# Ranking minibinder variants against the ribonuclease VapC

Target, ribonuclease VapC from Pseudomonadota: MRAPPPVLVVDAAVLISAVFGRSAGIIAKVRRAAILVTTDRVLAEARRRIELGLNRPDLLALLDELADALTVVPVADLDMLLDDAAASLRDAVASRNGSTRDAHVLALAWNIDADVWTTDRDFAGAGVATWSTPNLMRGLGQAARDGEP

Starting minibinder, 94 residues: MTKDEAVKEFLELAKTGKLSDSKIFQKYFNEVVKHMPEITVEEMVKFLLEFYKKSDKNKFEYVLILMLRKEPEKAPELMERLMKKIEEYDKENN

Computed backbone of the complex, before any changes:
Amino acid sequence: MRAPPPVLVVDAAVLISAVFGRSAGIIAKVRRAAILVTTDRVLAEARRRIELGLNRPDLLALLDELADALTVVPVADLDMLLDDAAASLRDAVASRNGSTRDAHVLALAWNIDADVWTTDRDFAGAGVATWSTPNLMRGLGQAARDGEP
Amino acid sequence: MTKDEAVKEFLELAKTGKLSDSKIFQKYFNEVVKHMPEITVEEMVKFLLEFYKKSDKNKFEYVLILMLRKEPEKAPELMERLMKKIEEYDKENN
């Protein structure tokens, strides 16, 4: 018997990587094993970084297509959790000189009891399990390889 | 709020479309979530069907995901009964 499929909150870096083709197939593969959610603020951040930071507005249509494949939760629906999430994230990132701007990702993960699919170090010590893309692929590969080399 | 009050209020707000206001949604959904062990599959289906009827994809999926995660033992029955109600609704209205 297997546990229910994991629920993963996707951050902006993962979405940007998928848009640039590095993990497009990885998104599809993970969706077969996990429910993918994000916030509207993650999408806004990804959009801004693609359009303005990387000067690739031509890729925004693909971002919109990927967003249609996700469950998108407005940060306004999480508003009551944001202060607690920011406080927890502040404690976790202080030693790494990091930011609490991603408190909405943590708040969503807490609210639905989900792990976070993100780059390493973003949420370490914030009371949520995180998965880098390599670790996620390794975990999914091991589950699929029960009885395989 | 009591469980019965939370369920009645949330369902009324879902039926009248007022849960599109995020402040109203968060307030009353949190009351439902506080009572989650006591929320029946029948009540869960009623909430979810209202979001489906209003074509609110993201609310439907978010509420469904939360219910499946919070009450995994109820998940098989919830999915079976929800899909049946959705199919019935689609036949009558599509």

The site on VapC combines a nonpolar patch (Val7, Ile35, Val73, Ile112), a stretch of accessible backbone from Leu70 to Val72, and a helical region bearing Asp77 and Met80. Target Asn111 and Asp113 add polar groups beside the patch. The binder's helix 4 covers the patch and the backbone stretch, while its helix 2 meets the region around target Asp77.

Structures and outcomes here are computed rather than measured, so every binding effect is a prediction. Each trial places mutations in the best binder so far, called the parent, and compares the variant with it.

## 1. Tyr62Asn and Arg69Glu

In helix 4, binder Tyr62 rests against target Val73 and Ile112 and hydrogen-bonds to Asn111. Binder Arg69 touches target Val7 and bonds to the Asp113 backbone. If the binder takes both mutations, it is predicted to bind far less strongly. No reliable binding pose emerges. Lost aromatic packing or a new negative charge near target Asp113 could each contribute.

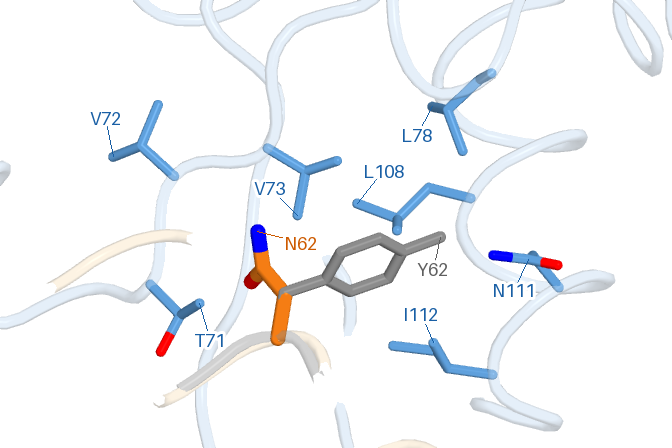
Tyr62Asn laid onto the parent's pose near target Val73, Asn111 and Ile112, with the old side chain gray, the new one orange and target residues blue. In every panel, a dashed line is a polar contact in that particular model; only those that persist from model to model count as bonds in the text.

## 2. Gln26Ala and Arg69Gln

Binder Gln26, in helix 2, lies along target Asp77 to Met80 and hydrogen-bonds to the Asp79 and Met80 backbone. Binder Arg69 meets target Val7 and Asp113. Once both mutations are introduced, the design becomes a tighter predicted binder and the new parent.

Ala26 touches only target Asp77. Gln69 keeps the arginine's contacts and adds packing and a backbone hydrogen bond with target Ile112, while binder Lys70 gains a salt bridge to target Asp113. The shorter, neutral glutamine may fit this edge better and leave the acid to the lysine, though either mutation could supply the gain.

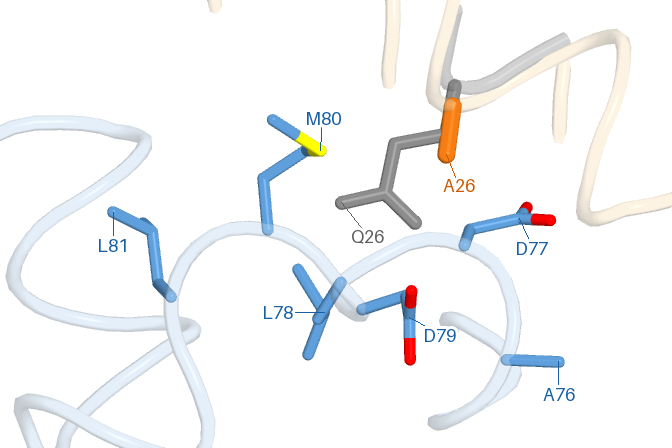
Gln26Ala beside target Asp77, Asp79 and Met80.

## 3. Ile65Asn and Leu66Phe

In helix 4, binder Ile65 nestles against target Val7, Ile35 and Thr71, and binder Leu66 touches target Ile112. Against the parent, this variant loses heavily on predicted affinity. It cannot be placed with confidence. Asparagine probably suits the nonpolar patch poorly, and phenylalanine may crowd its border.

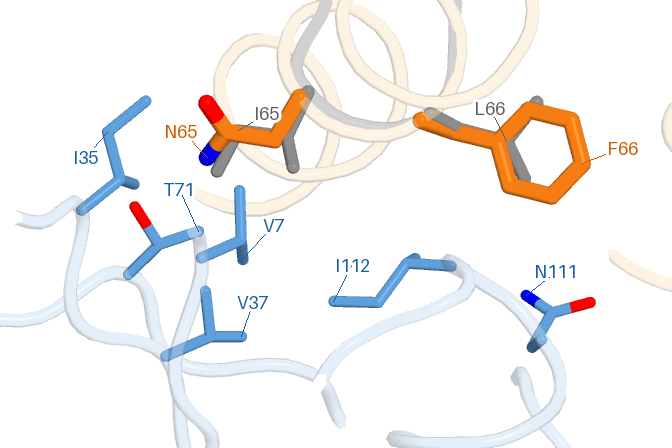
Ile65Asn and Leu66Phe on the parent's pose, near target Val7, Ile35 and Ile112.

## 4. Ser22Ala and Lys57Asn

Binder Ser22, in helix 2, touches target Ala76 and hydrogen-bonds to Asp77. Binder Lys57, in helix 4, bonds to the target's Leu70 backbone. Swapped into the parent, these mutations severely impair predicted binding. The pose becomes uncertain. Alanine has no hydroxyl and asparagine less reach than lysine, so either polar anchor may be lost.

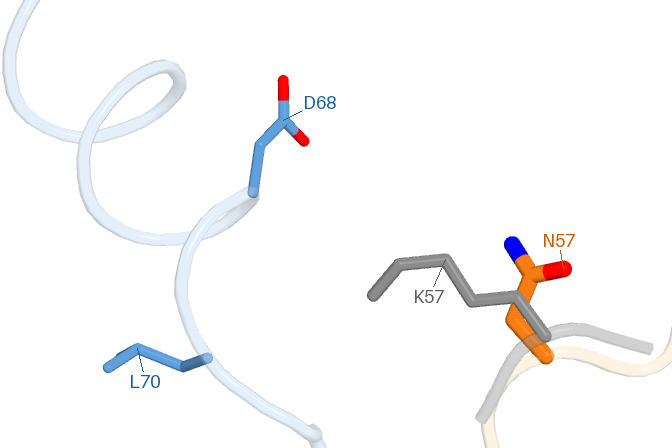
Lys57Asn on the parent's pose, near target Asp68 and Leu70.

## 5. Asn58Thr and Leu66Lys

Binder Asn58, in helix 4, hydrogen-bonds to the backbone of target Val72, and binder Leu66 leans on target Ile112. With both mutations, the binder is expected to bind far less strongly. No dependable complex results. Threonine may fall short of the strand, and lysine brings charge to a nonpolar contact.

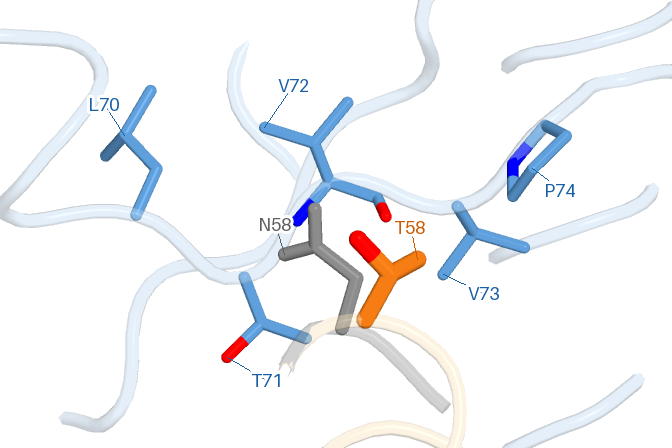
Asn58Thr on the parent's pose, near target Thr71, Val72 and Val73.

## 6. Ala26Gln and Met67Ile

Binder Ala26 touches target Asp77, while binder Met67, in helix 4, makes no lasting target contact. Once this pair is introduced, the design becomes a weaker predicted binder. Gln26 regains its hydrogen bonds to the target's Asp79 and Met80 backbone, so the contacts do not explain the loss. Either mutation could be responsible.

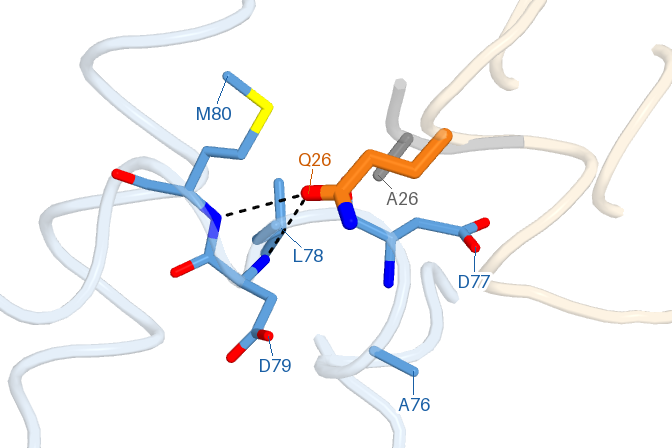
Ala26Gln near target Asp77, Asp79 and Met80.

## 7. Leu66Ile and Gln69Arg

Binder Leu66 and Gln69 both touch target Ile112, and the glutamine also meets target Val7 and bonds to the Ile112 and Asp113 backbone. Against the parent, the variant loses on computed affinity.

Ile66 adds contact with target Asn111. Arg69 gives up target Ile112 and forms a salt bridge to Asp113, while binder Lys70 loses its own. Trading one salt bridge for another may gain little, although the isoleucine could share the blame.

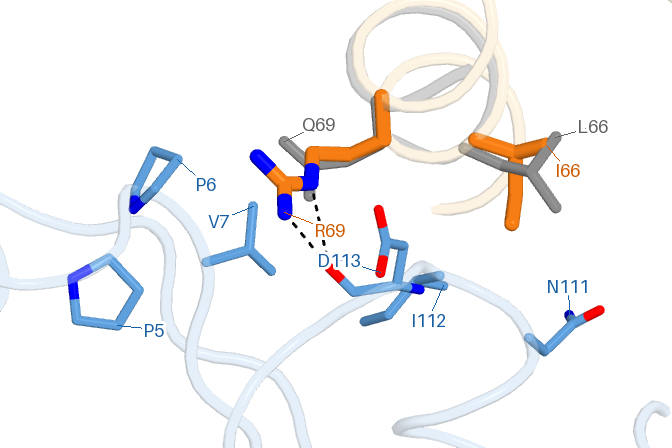
Gln69Arg and Leu66Ile beside target Val7, Asn111, Ile112 and Asp113.

## 8. Tyr62His

Binder Tyr62 spans target Val73 and Ile112 and hydrogen-bonds to Asn111. Swapped into the parent, Tyr62His greatly impairs modelled binding. This mutation alone leaves no trustworthy pose. Histidine is aromatic but smaller and more polar, and probably cannot both cover the nonpolar surface and reach the target's asparagine.

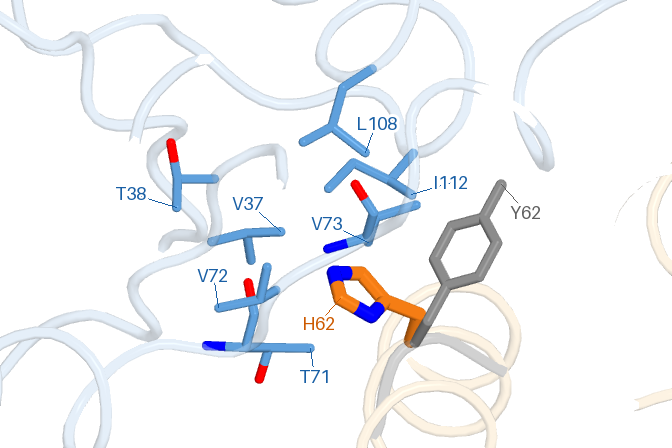
Tyr62His on the parent's pose, near target Val73, Leu108 and Ile112.

## 9. Asn58Glu and Tyr62Leu

Binder Asn58 holds the target's Val72 backbone, and binder Tyr62 contacts target Val73, Asn111 and Ile112. If both are mutated, the binder is predicted to bind much less strongly. Its placement is unresolved. Leucine is nonpolar but lacks the ring and hydroxyl, and charged glutamate cannot donate a hydrogen bond as asparagine can. Both differences may matter.

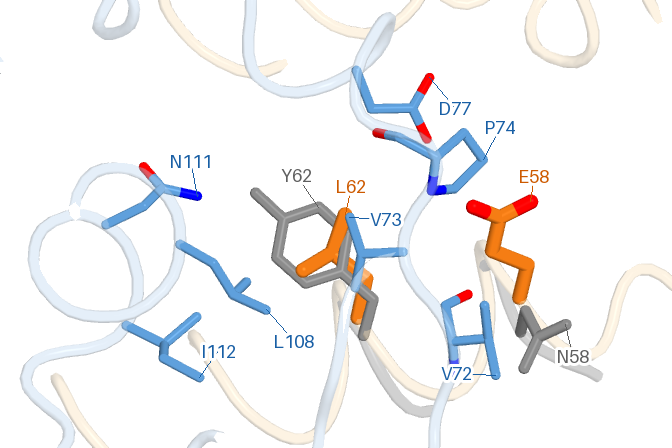
Tyr62Leu and Asn58Glu on the parent's pose, near target Val72, Val73 and Asn111.

## 10. Ser55Lys

Binder Ser55 lies in a loop, without persistent target contact. Once Ser55Lys is introduced, the design becomes a tighter predicted binder and is carried forward. Lys55 also stays off the target, but binder Tyr62 gains packing against target Asn111. The effect seems indirect, perhaps through loop shape or overall charge, and the contacts do not settle it.

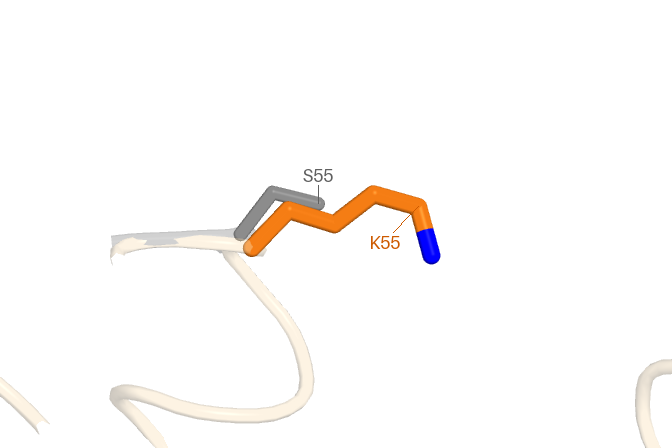
Ser55Lys, with no target residue close enough to draw.

## 11. Ser22Phe and Asn30Leu

In helix 2, binder Ser22 touches target Ala76 and bonds to Asp77, while binder Asn30 touches target Met80. Against the parent, this variant loses by a wide margin on predicted affinity. No convincing pose remains. As in trial 4, the serine hydroxyl is gone, and here the ring may also clash. The leucine's share is unknown.

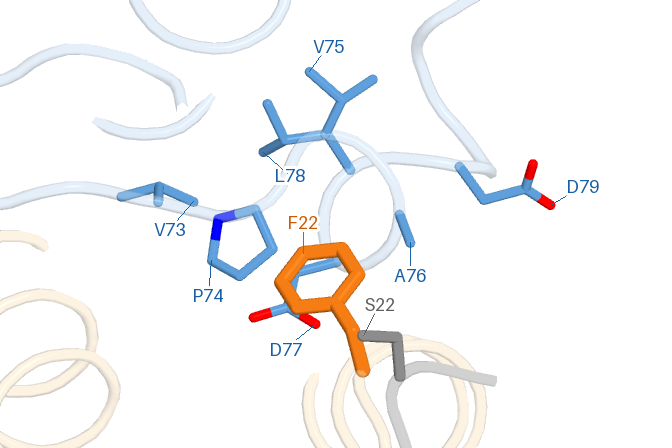
Ser22Phe on the parent's pose, near target Ala76 and Asp77.

## 12. Ala26Gln

Binder Ala26 contacts only target Asp77. Swapped into the parent alone, Ala26Gln impairs predicted binding. Gln26 stretches along target Asp77 to Met80 and restores its backbone hydrogen bonds, but binder Tyr62 loses packing with target Asn111, and binder Ile65 with target Ile112. Accommodating the longer side chain on helix 2 may shift helix 4, costing more than the local bonds return.

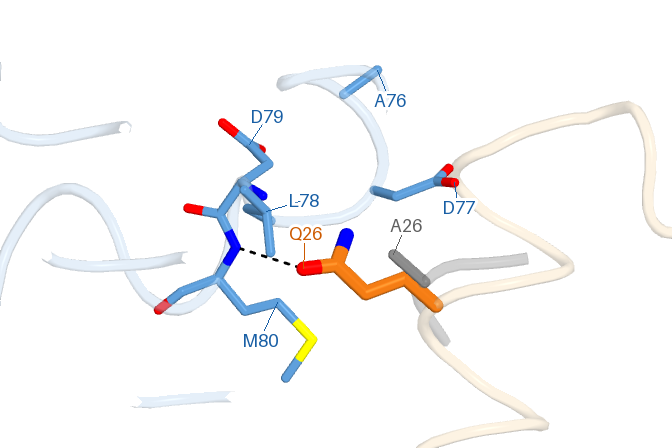
Ala26Gln alongside target Ala76 through Met80.

## 13. Ala26Gln and Glu87Lys

Binder Ala26 sits against target Asp77, while binder Glu87, in helix 5, has no stable target contact. If the binder carries both mutations, it is expected to bind far less strongly. Gln26 again bonds to the target backbone, and binder Tyr62 again loses packing with target Asn111. The drop exceeds that in trial 12, suggesting an added cost from Glu87Lys that the contacts leave unexplained.

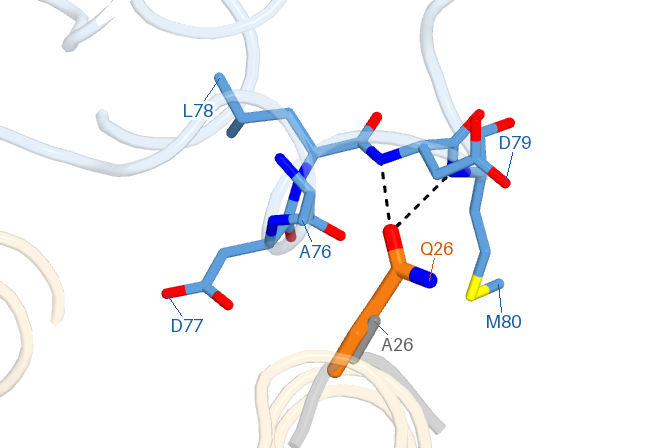
Ala26Gln with target Asp77, Leu78, Asp79 and Met80.

## 14. Phe25Lys and Glu61Asp

Binder Phe25, in helix 2, lies against target Asp77, and binder Glu61, in helix 4, touches and hydrogen-bonds to target Thr71. Once both mutations are introduced, the design becomes a much weaker predicted binder. Its docking is uncertain. Aspartate may be too short for the hydrogen bond, and lysine may replace the ring's packing poorly despite the nearby acid.

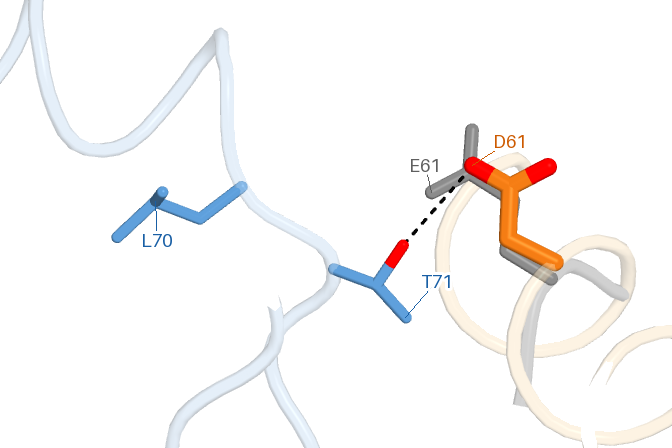
Glu61Asp near target Leu70 and Thr71.

## 15. Phe25Leu and Ile65Met

Binder Phe25 meets target Asp77, and binder Ile65 sits among target Val7, Ile35, Thr71 and Ile112. Against the parent, the variant loses heavily on computed affinity. It has no well-defined pose. Both replacements are nonpolar, which suggests that shape matters at one or both positions.

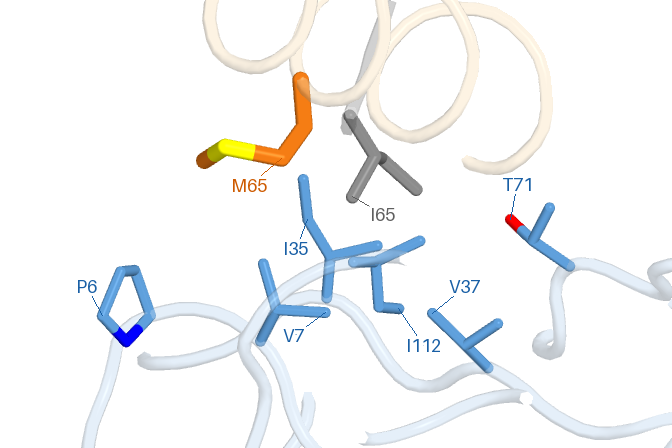
Ile65Met among target Val7, Ile35, Thr71 and Ile112.

## 16. Ser22Phe and Tyr62Ile

Binder Ser22 bonds to target Asp77, while binder Tyr62 engages target Val73, Asn111 and Ile112. Swapped into the parent, the pair sharply impairs predicted binding. No reliable interface is modelled. Both hydroxyls disappear, and isoleucine probably cannot fill the tyrosine's space, consistent with the earlier losses involving these positions.

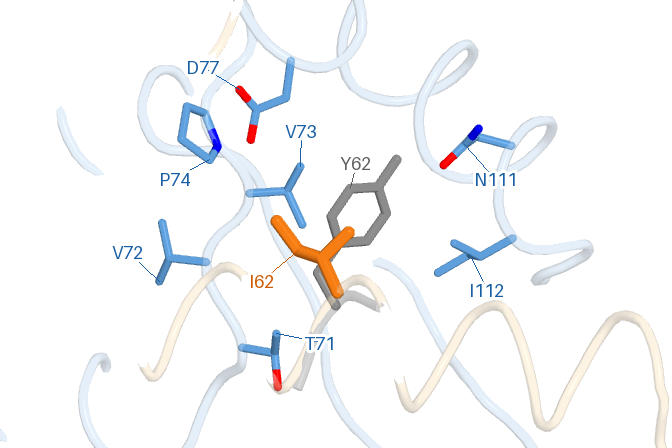
Tyr62Ile on the parent's pose, near target Val73, Asn111 and Ile112.

## 17. Leu68Ile and Gln69Arg

Binder Leu68, in helix 4, has no regular target contact, while binder Gln69 engages target Val7, Ile112 and Asp113. With these mutations, the binder is predicted to bind less strongly.

Ile68 stays off the target, and Arg69 keeps the glutamine's contacts and adds a salt bridge to target Asp113. However, binder Tyr62 loses packing with target Asn111, binder Lys70 loses its bond to that residue's backbone, and binder Leu66 leaves target Ile112. As in trial 7, arginine may displace its neighbors, but neither trial tests it alone.

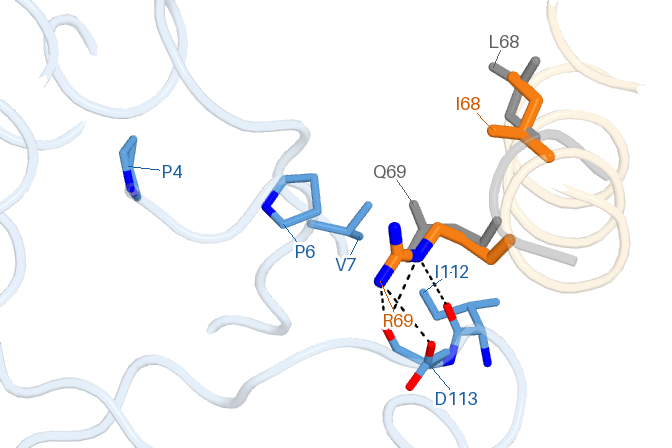
Gln69Arg and Leu68Ile with target Val7, Ile112 and Asp113.

## 18. Ala6Phe and Phe51Leu

Binder Ala6, in helix 1, and Phe51, in helix 3, make no sustained target contact. Once both mutations are introduced, the design becomes a far tighter predicted binder and the new parent.

Neither new side chain engages the target. Binder Phe29 now reaches target Met80 and Leu81, and binder Ser22 gains packing with target Asp77 as binder Ala26 loses it. Redistributing bulk within the binder may reseat helix 2, but the two mutations cannot be credited separately.

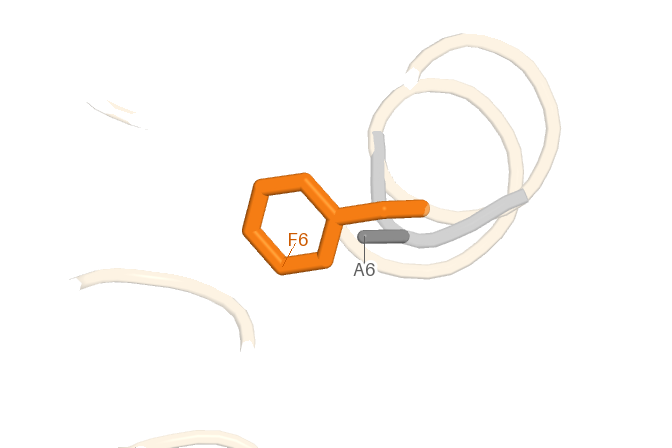
Ala6Phe, with no target residue near enough to show.

## The best design and what VapC wants

The best design carries Ala6Phe, Gln26Ala, Phe51Leu, Ser55Lys and Arg69Gln, and its predicted binding is far better than the starting binder's, with a confidently modelled interface.

Final sequence: MTKDEFVKEFLELAKTGKLSDSKIFAKYFNEVVKHMPEITVEEMVKFLLELYKKKDKNKFEYVLILMLQKEPEKAPELMERLMKKIEEYDKENN

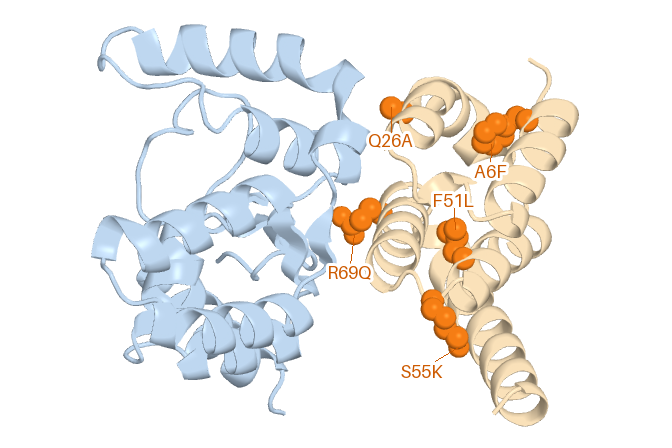
The final complex, with the target pale blue, the binder pale orange and side chains that differ from the start as orange spheres.

The predictions favor a helix 4 centered on Tyr62 and Ile65. The tyrosine offers a ring to target Val73 and Ile112 and a hydrogen bond to Asn111, while the branched isoleucine fits against target Val7 and Ile35. Binder Leu66 borders this core. Binder Lys57, Asn58 and Glu61 supply polar groups that reach target Leu70, Val72 and Thr71, respectively. At the other end, the favored arrangement is a neutral Gln69 bonding to the target backbone, with binder Lys70 pairing with target Asp113.

Around target Asp77, the predictions favor the binder's small hydroxyl at Ser22, ring at Phe25 and positive charge at Lys59. Binder position 26 does better with alanine than glutamine, and binder Phe29 covers target Met80 and Leu81.

The models argue most directly against histidine at binder position 62 and glutamine at 26. Paired mutations also caution against removing the hydroxyl at 22, reshaping 25 or 65, and placing a charge at 69. Extra hydrogen bonds or salt bridges need not improve predicted binding when neighboring contacts suffer, whereas mutations away from the interface can help.